# Designing a minibinder for a DUF3599 protein

An exposed β-strand offers a binder backbone hydrogen bonds, but those say little about sequence, so recognition also depends on the side chains alongside. On this DUF3599 family protein from Bacillales, that means accommodating charged, amide and hydrophobic groups in close succession.

Target: MITLYQDCIIIYEIGRDGYGKPIKKNEQFIKCRVKEKYQLVKDKSAKEVVSQLEIIISPDVDVKVDDKVEYEGLEYTIISLKITRNTIGEVVKKVIFV

Starting 90-residue binder: SYYYELPDKLLSKVQEILRKARGKKPGPVGVIGEGKDSTYNRKLEQLGKNKYRVIFTDVKKPNLKYIITVIYDEKNDKIDPVPIIRQEIQ

Computed backbone of the complex, before any changes:
Amino acid sequence: MITLYQDCIIIYEIGRDGYGKPIKKNEQFIKCRVKEKYQLVKDKSAKEVVSQLEIIISPDVDVKVDDKVEYEGLEYTIISLKITRNTIGEVVKKVIFV
Amino acid sequence: SYYYELPDKLLSKVQEILRKARGKKPGPVGVIGEGKDSTYNRKLEQLGKNKYRVIFTDVKKPNLKYIITVIYDEKNDKIDPVPIIRQEIQ
């Protein structure tokens, strides 16, 4: 069991007005575990890119590719997600790569 | 009675979680603005049995809200930690 003792902020936008600007901006304050290491991951276009942070979060936190993460005052864009399920299909772990 | 006291109890538990989640000393009172003089309007909504939503709206910045959805554990008189959402209307 991994203890999520660190803090980060998931940042995402809801809705667009007639000028293409977001109507609402949400900041979700969560507990996480950050590993600072470089890893090869695939982005939304299936291109291999290097992520600089692996961020473990609770399975109950909703996130998607292209959301932002703020960690230690720096903002990152989420490149990919890894979702781990148990044998009955329940999500038990989520990992963000930025 | 028990259910008349529950809204105040839940609000207090949520505010303690907000104080800890911000990590500030002496806590996040300035961010939420709760002291003797309330700087936030507070609303508690029941979404289901033991499921509640607490919304703090900044009195001076009504476009800014903190939204916390909680599950109340009656047996242990506890709420689970949940993500705190700060919402800003653009």

The binder's strand 5 starts out paired with the target, its I84, R86, E88 and Q90 making backbone hydrogen bonds to target F29, E27, K25 and I23, respectively. All structures here are computed, as is every verdict on whether a swap strengthens, weakens or maintains binding.

## 1. R42Y and K61R

This pair of swaps is predicted to improve binding and is carried forward. Neither position, 42 in strand 2 or 61 in a loop, holds a steady target contact before or after. Elsewhere, binder Y4 now packs against target D7, and binder P7 against target F29. The effect may be indirect, and neither swap can be credited alone.

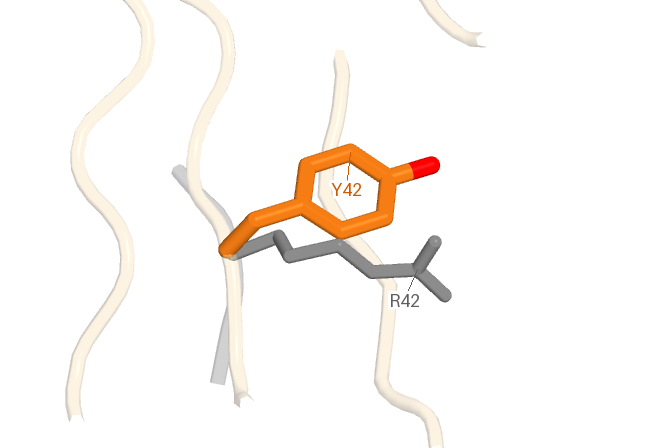
R42Y, with no target residue near enough to draw; close-ups show old side chains in gray, new ones in orange and target residues in blue. Only one of the repeated predictions is pictured each time, with dashes for its possible hydrogen bonds; the text goes by what most predictions agree on, which may be fewer bonds.

## 2. G33V

G33V scores far below the best design so far. The glycine, in strand 1, has no persistent contact with the target, yet the variant cannot be placed reliably. Perhaps the binder's fold has no room for valine here.

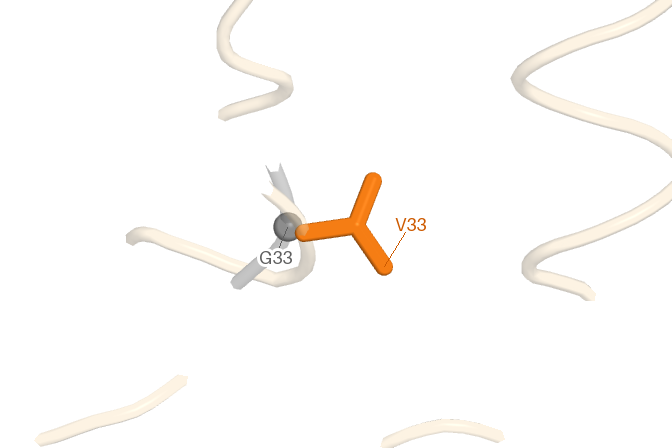
G33V laid onto the earlier pose, with no target residue near enough to draw.

## 3. P7L and R19K

Together, these helix 1 swaps are predicted to be severely damaging. Binder P7 had rested against target F29, while R19 made no lasting contact. The variant has no dependable bound model, so the cause is unclear.

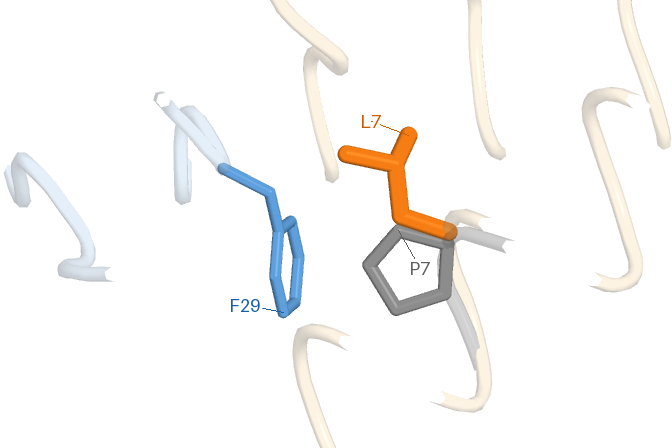
P7L laid onto the earlier pose, beside target F29.

## 4. V82L

V82L is far inferior by the score. The valine lies in strand 5 without steadily touching the target, and with leucine the binding mode becomes uncertain. Losing a β-branched residue may unsettle the strand.

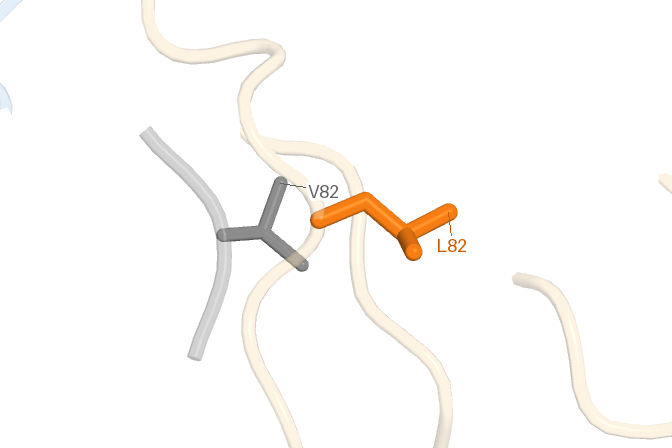
V82L laid onto the earlier pose, with no target residue near enough to draw.

## 5. R86F and Q87E

The double swap is predicted to impair binding greatly. In strand 5, R86 had formed a salt bridge with target E27, while Q87 lay against target K24 and N26 and hydrogen-bonded to N26. Phenylalanine cannot pair with a charge, and glutamate lacks the amide's donor group. Either loss could explain why no convincing complex emerges.

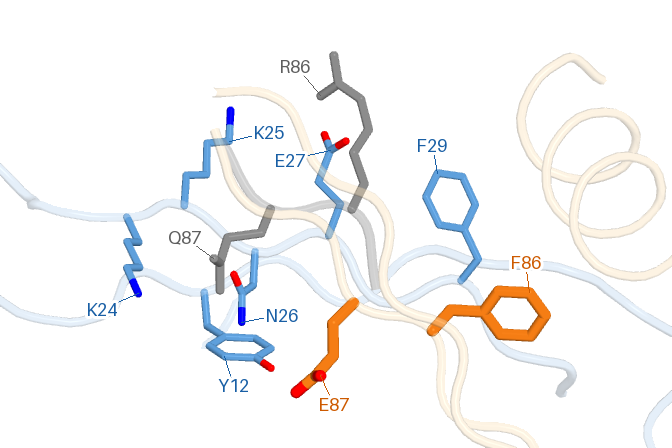
R86F and Q87E laid onto the earlier pose, near target Y12, K24, K25, N26, E27 and F29.

## 6. P83V

P83V scores far above the best design so far and replaces it. The proline in strand 5 had packed against target Q28 and I30, whereas valine only grazes Q28. However, binder I84 and Y3 now pack against target F29, and Y3 hydrogen-bonds to target E27. Valine restores a backbone NH and favors extended structure, so I suspect a more regular strand seats its neighbors better.

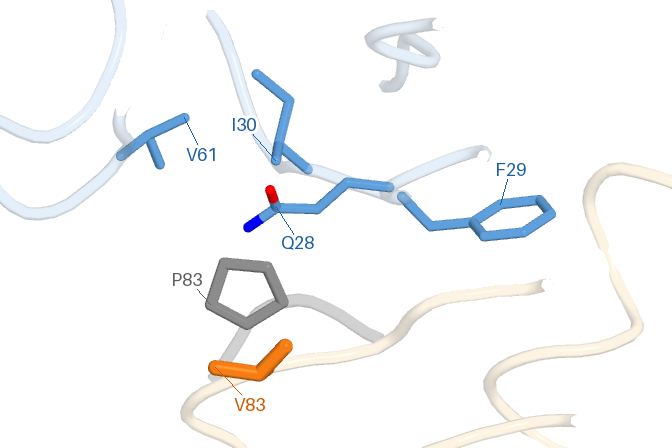
P83V with target Q28, F29, I30 and V61.

## 7. R86F and Q87E

Repeated with V83 in place, this pair is again predicted to be highly damaging. It removes the arginine that paired with target E27 and the amide that bonded to target N26, and the placement is once more unreliable.

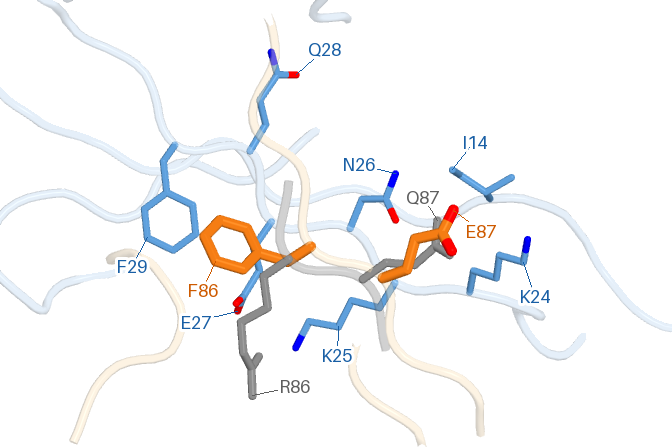
R86F and Q87E laid onto the earlier pose, near target I14, K24, K25, N26, E27, Q28 and F29.

## 8. Y3H and I84V

These swaps are predicted to be tolerated, with no clear gain, and are not kept. In helix 1, histidine loses the tyrosine's packing on target I9 and F29 and its hydrogen bond to E27. V84 preserves both the backbone bond and the packing with target F29. The Y3 contacts therefore look dispensable, unless valine compensates for them.

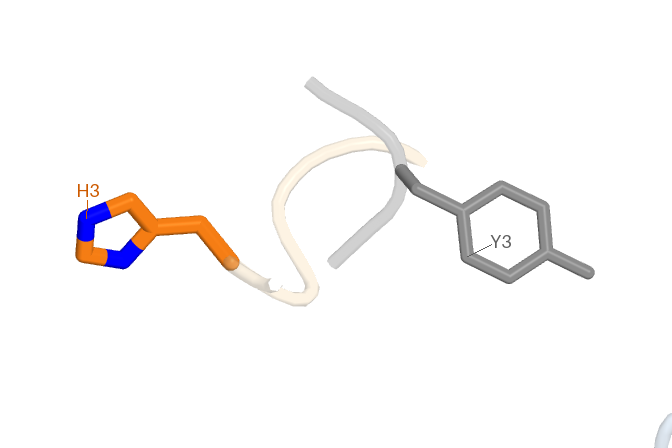
Y3H, with the old binder laid onto the new pose and no target residue near enough to draw.

## 9. P7L and Q90M

This variant is superior by the score and becomes the best design so far. L7 lies against target F29, as proline did. At the binder's tip, M90 retains glutamine's packing on target P22, I23 and K24 and the backbone bond to I23. Binder Y4 moves from target I9 to F29, while Y3 loses I9 and its bond to E27.

Methionine may suit that largely aliphatic patch, and leucine the aromatic ring, but their contributions cannot be separated. P7L is evidently acceptable here, so variant 3's result may reflect R19K or the different background.

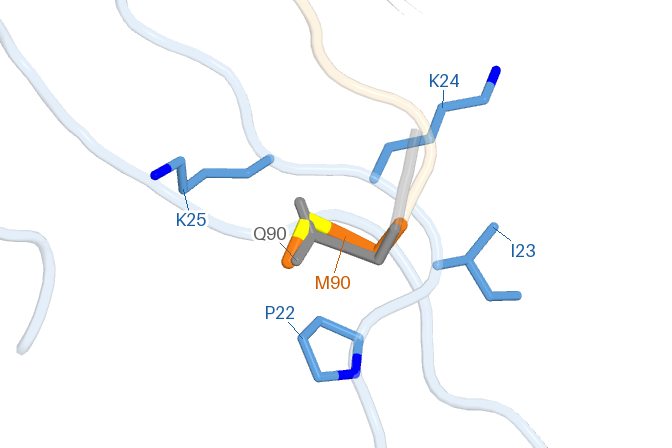
Q90M with target P22, I23, K24 and K25.

## 10. I85L and E88Y

These strand 5 swaps are predicted to impair binding sharply. L85 keeps isoleucine's packing on target N26 and Q28 and adds E27. Y88 keeps the backbone bond to target K25, packs against K25 and E27, and hydrogen-bonds to E27. Binder R86 also gains packing on E27. The added contacts do not explain the decline, though losing a β-branch or an acid near the target's lysines might.

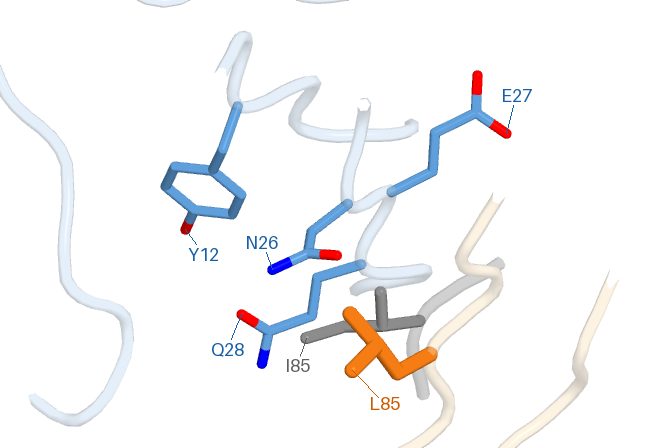
I85L with target Y12, N26, E27 and Q28.

## 11. I84M

I84M scores below the best design so far. Methionine maintains the backbone bond to target F29 but no longer packs against it, and new contact between binder V83 and target Q28 does not make up the difference. A compact, branched side chain probably sits against the ring better than a flexible one.

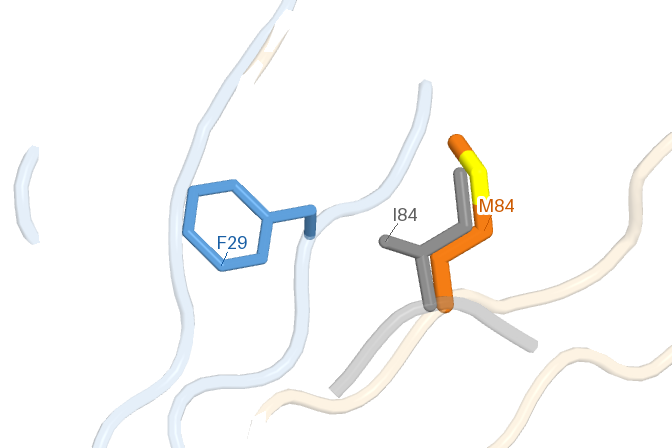
I84M beside target F29.

## 12. I85V and E88A

Trimming these two side chains is predicted to be damaging. V85 still meets target N26 and Q28, and A88 still bonds to the backbone of target K25, so the contacts offer no explanation. Both this variant and variant 10 remove I85 and E88, leaving open which matters.

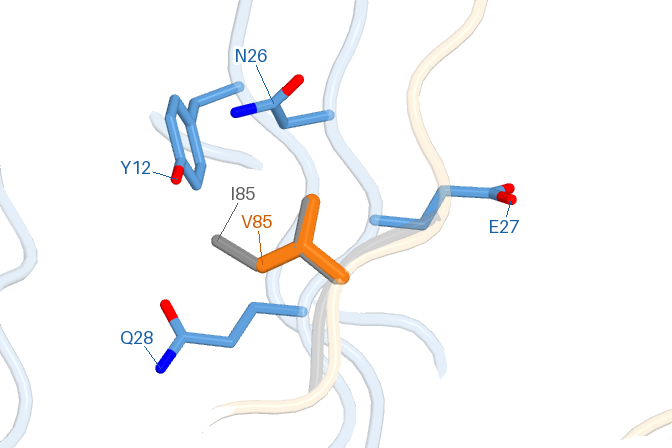
I85V with target Y12, N26, E27 and Q28.

## 13. Q87M

Q87M is markedly inferior by the score. Methionine preserves the packing on target K24 and N26 but loses the hydrogen bond to N26, while binder V82 picks up target D60. Since the two side chains are similar in size, the amide is probably what counts, consistent with the variants containing Q87E.

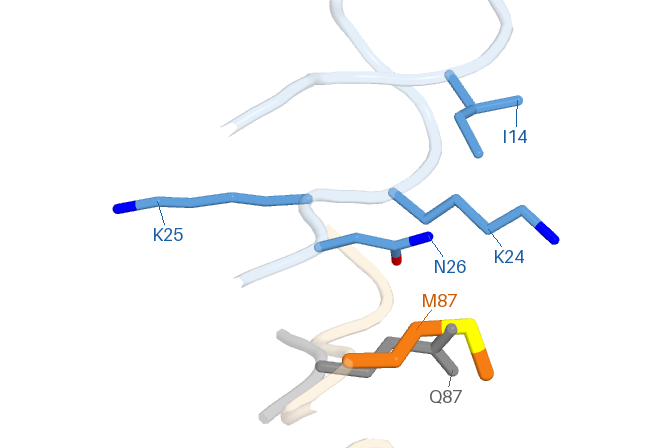
Q87M with target I14, K24, K25 and N26.

## 14. A21D and R22K

The pair scores about level with the best design so far, which stays unchanged. These positions, at the end of helix 1 and in the following loop, have no steady target contact in either version.

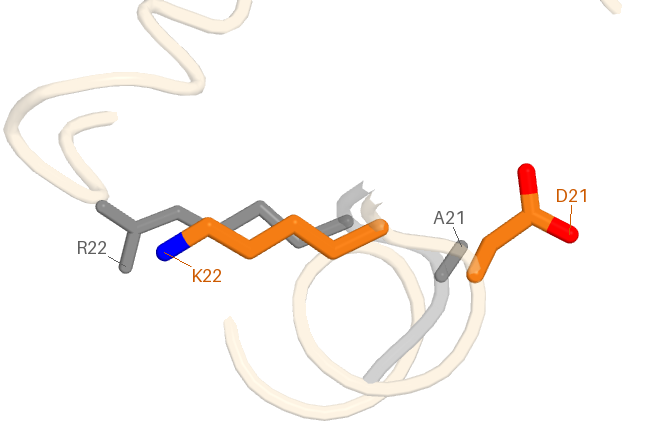
A21D and R22K, with no target residue near enough to draw.

## 15. R86Y

R86Y is predicted to impair binding substantially. Tyrosine retains the backbone bond to target E27 and packs against it, and binder Y3 regains its hydrogen bond there, but the salt bridge is gone. Along with the R86F variants, this suggests that an aromatic ring cannot replace the positive charge.

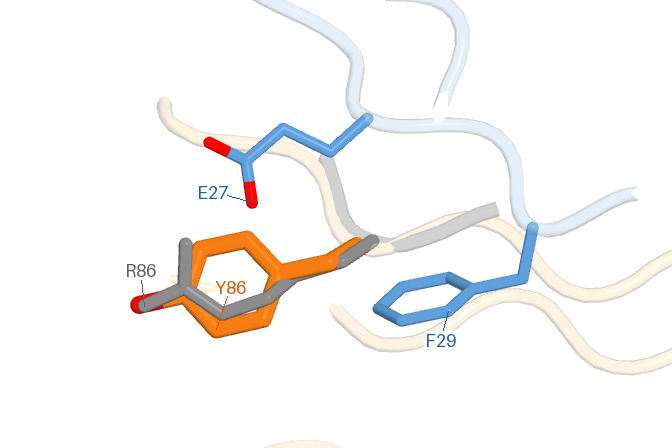
R86Y with target E27 and F29.

## 16. Y3V and I84W

This combination scores far below the best design so far. V3 and W84 both still pack against target F29, and the backbone bond from position 84 survives, so no lost contact accounts for it. Tryptophan may be too bulky, although Y3V could contribute.

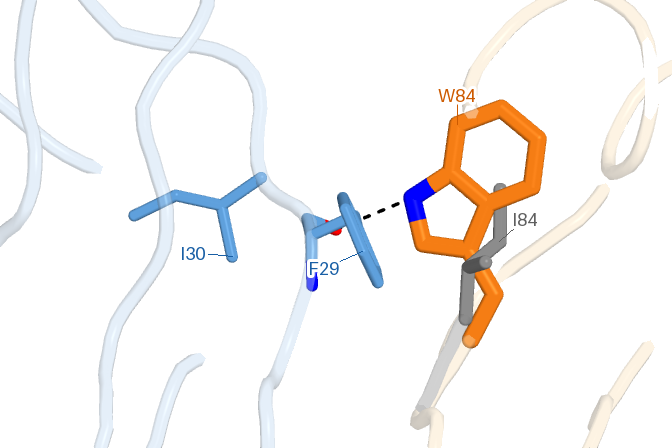
I84W with target F29 and I30.

## What this target wants

The best design overall is variant 9, carrying P7L, R42Y, K61R, P83V and Q90M. It scores far above the start, with a confidently predicted interface.

Final binder: SYYYELLDKLLSKVQEILRKARGKKPGPVGVIGEGKDSTYNYKLEQLGKNKYRVIFTDVKRPNLKYIITVIYDEKNDKIDPVVIIRQEIM

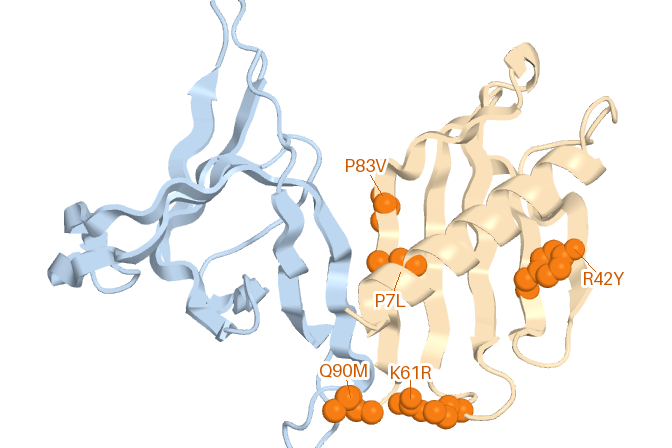
The final complex, with the target pale blue, the binder pale orange and side chains that differ from the start as orange spheres.

The predictions favor a binder strand paired with the target's backbone from I23 to F29. Binder position 86 wants a positive charge, here arginine, opposite target E27, and position 87 wants glutamine's amide for target N26. Target F29 is best served by a β-branched residue at binder position 84, supported by Y3, Y4 and L7 from helix 1. Methionine at 90 fits against target P22, I23 and K24, though it was only tried alongside P7L.

Within the binder's strand, the predictions prefer valine to proline at 83 and to leucine at 82, and support keeping I85 and E88 together. They argue against aromatics at 86, methionine at 84 or 87, probably tryptophan at 84, and valine in place of G33. Extra contacts alone are no guarantee of better predicted binding.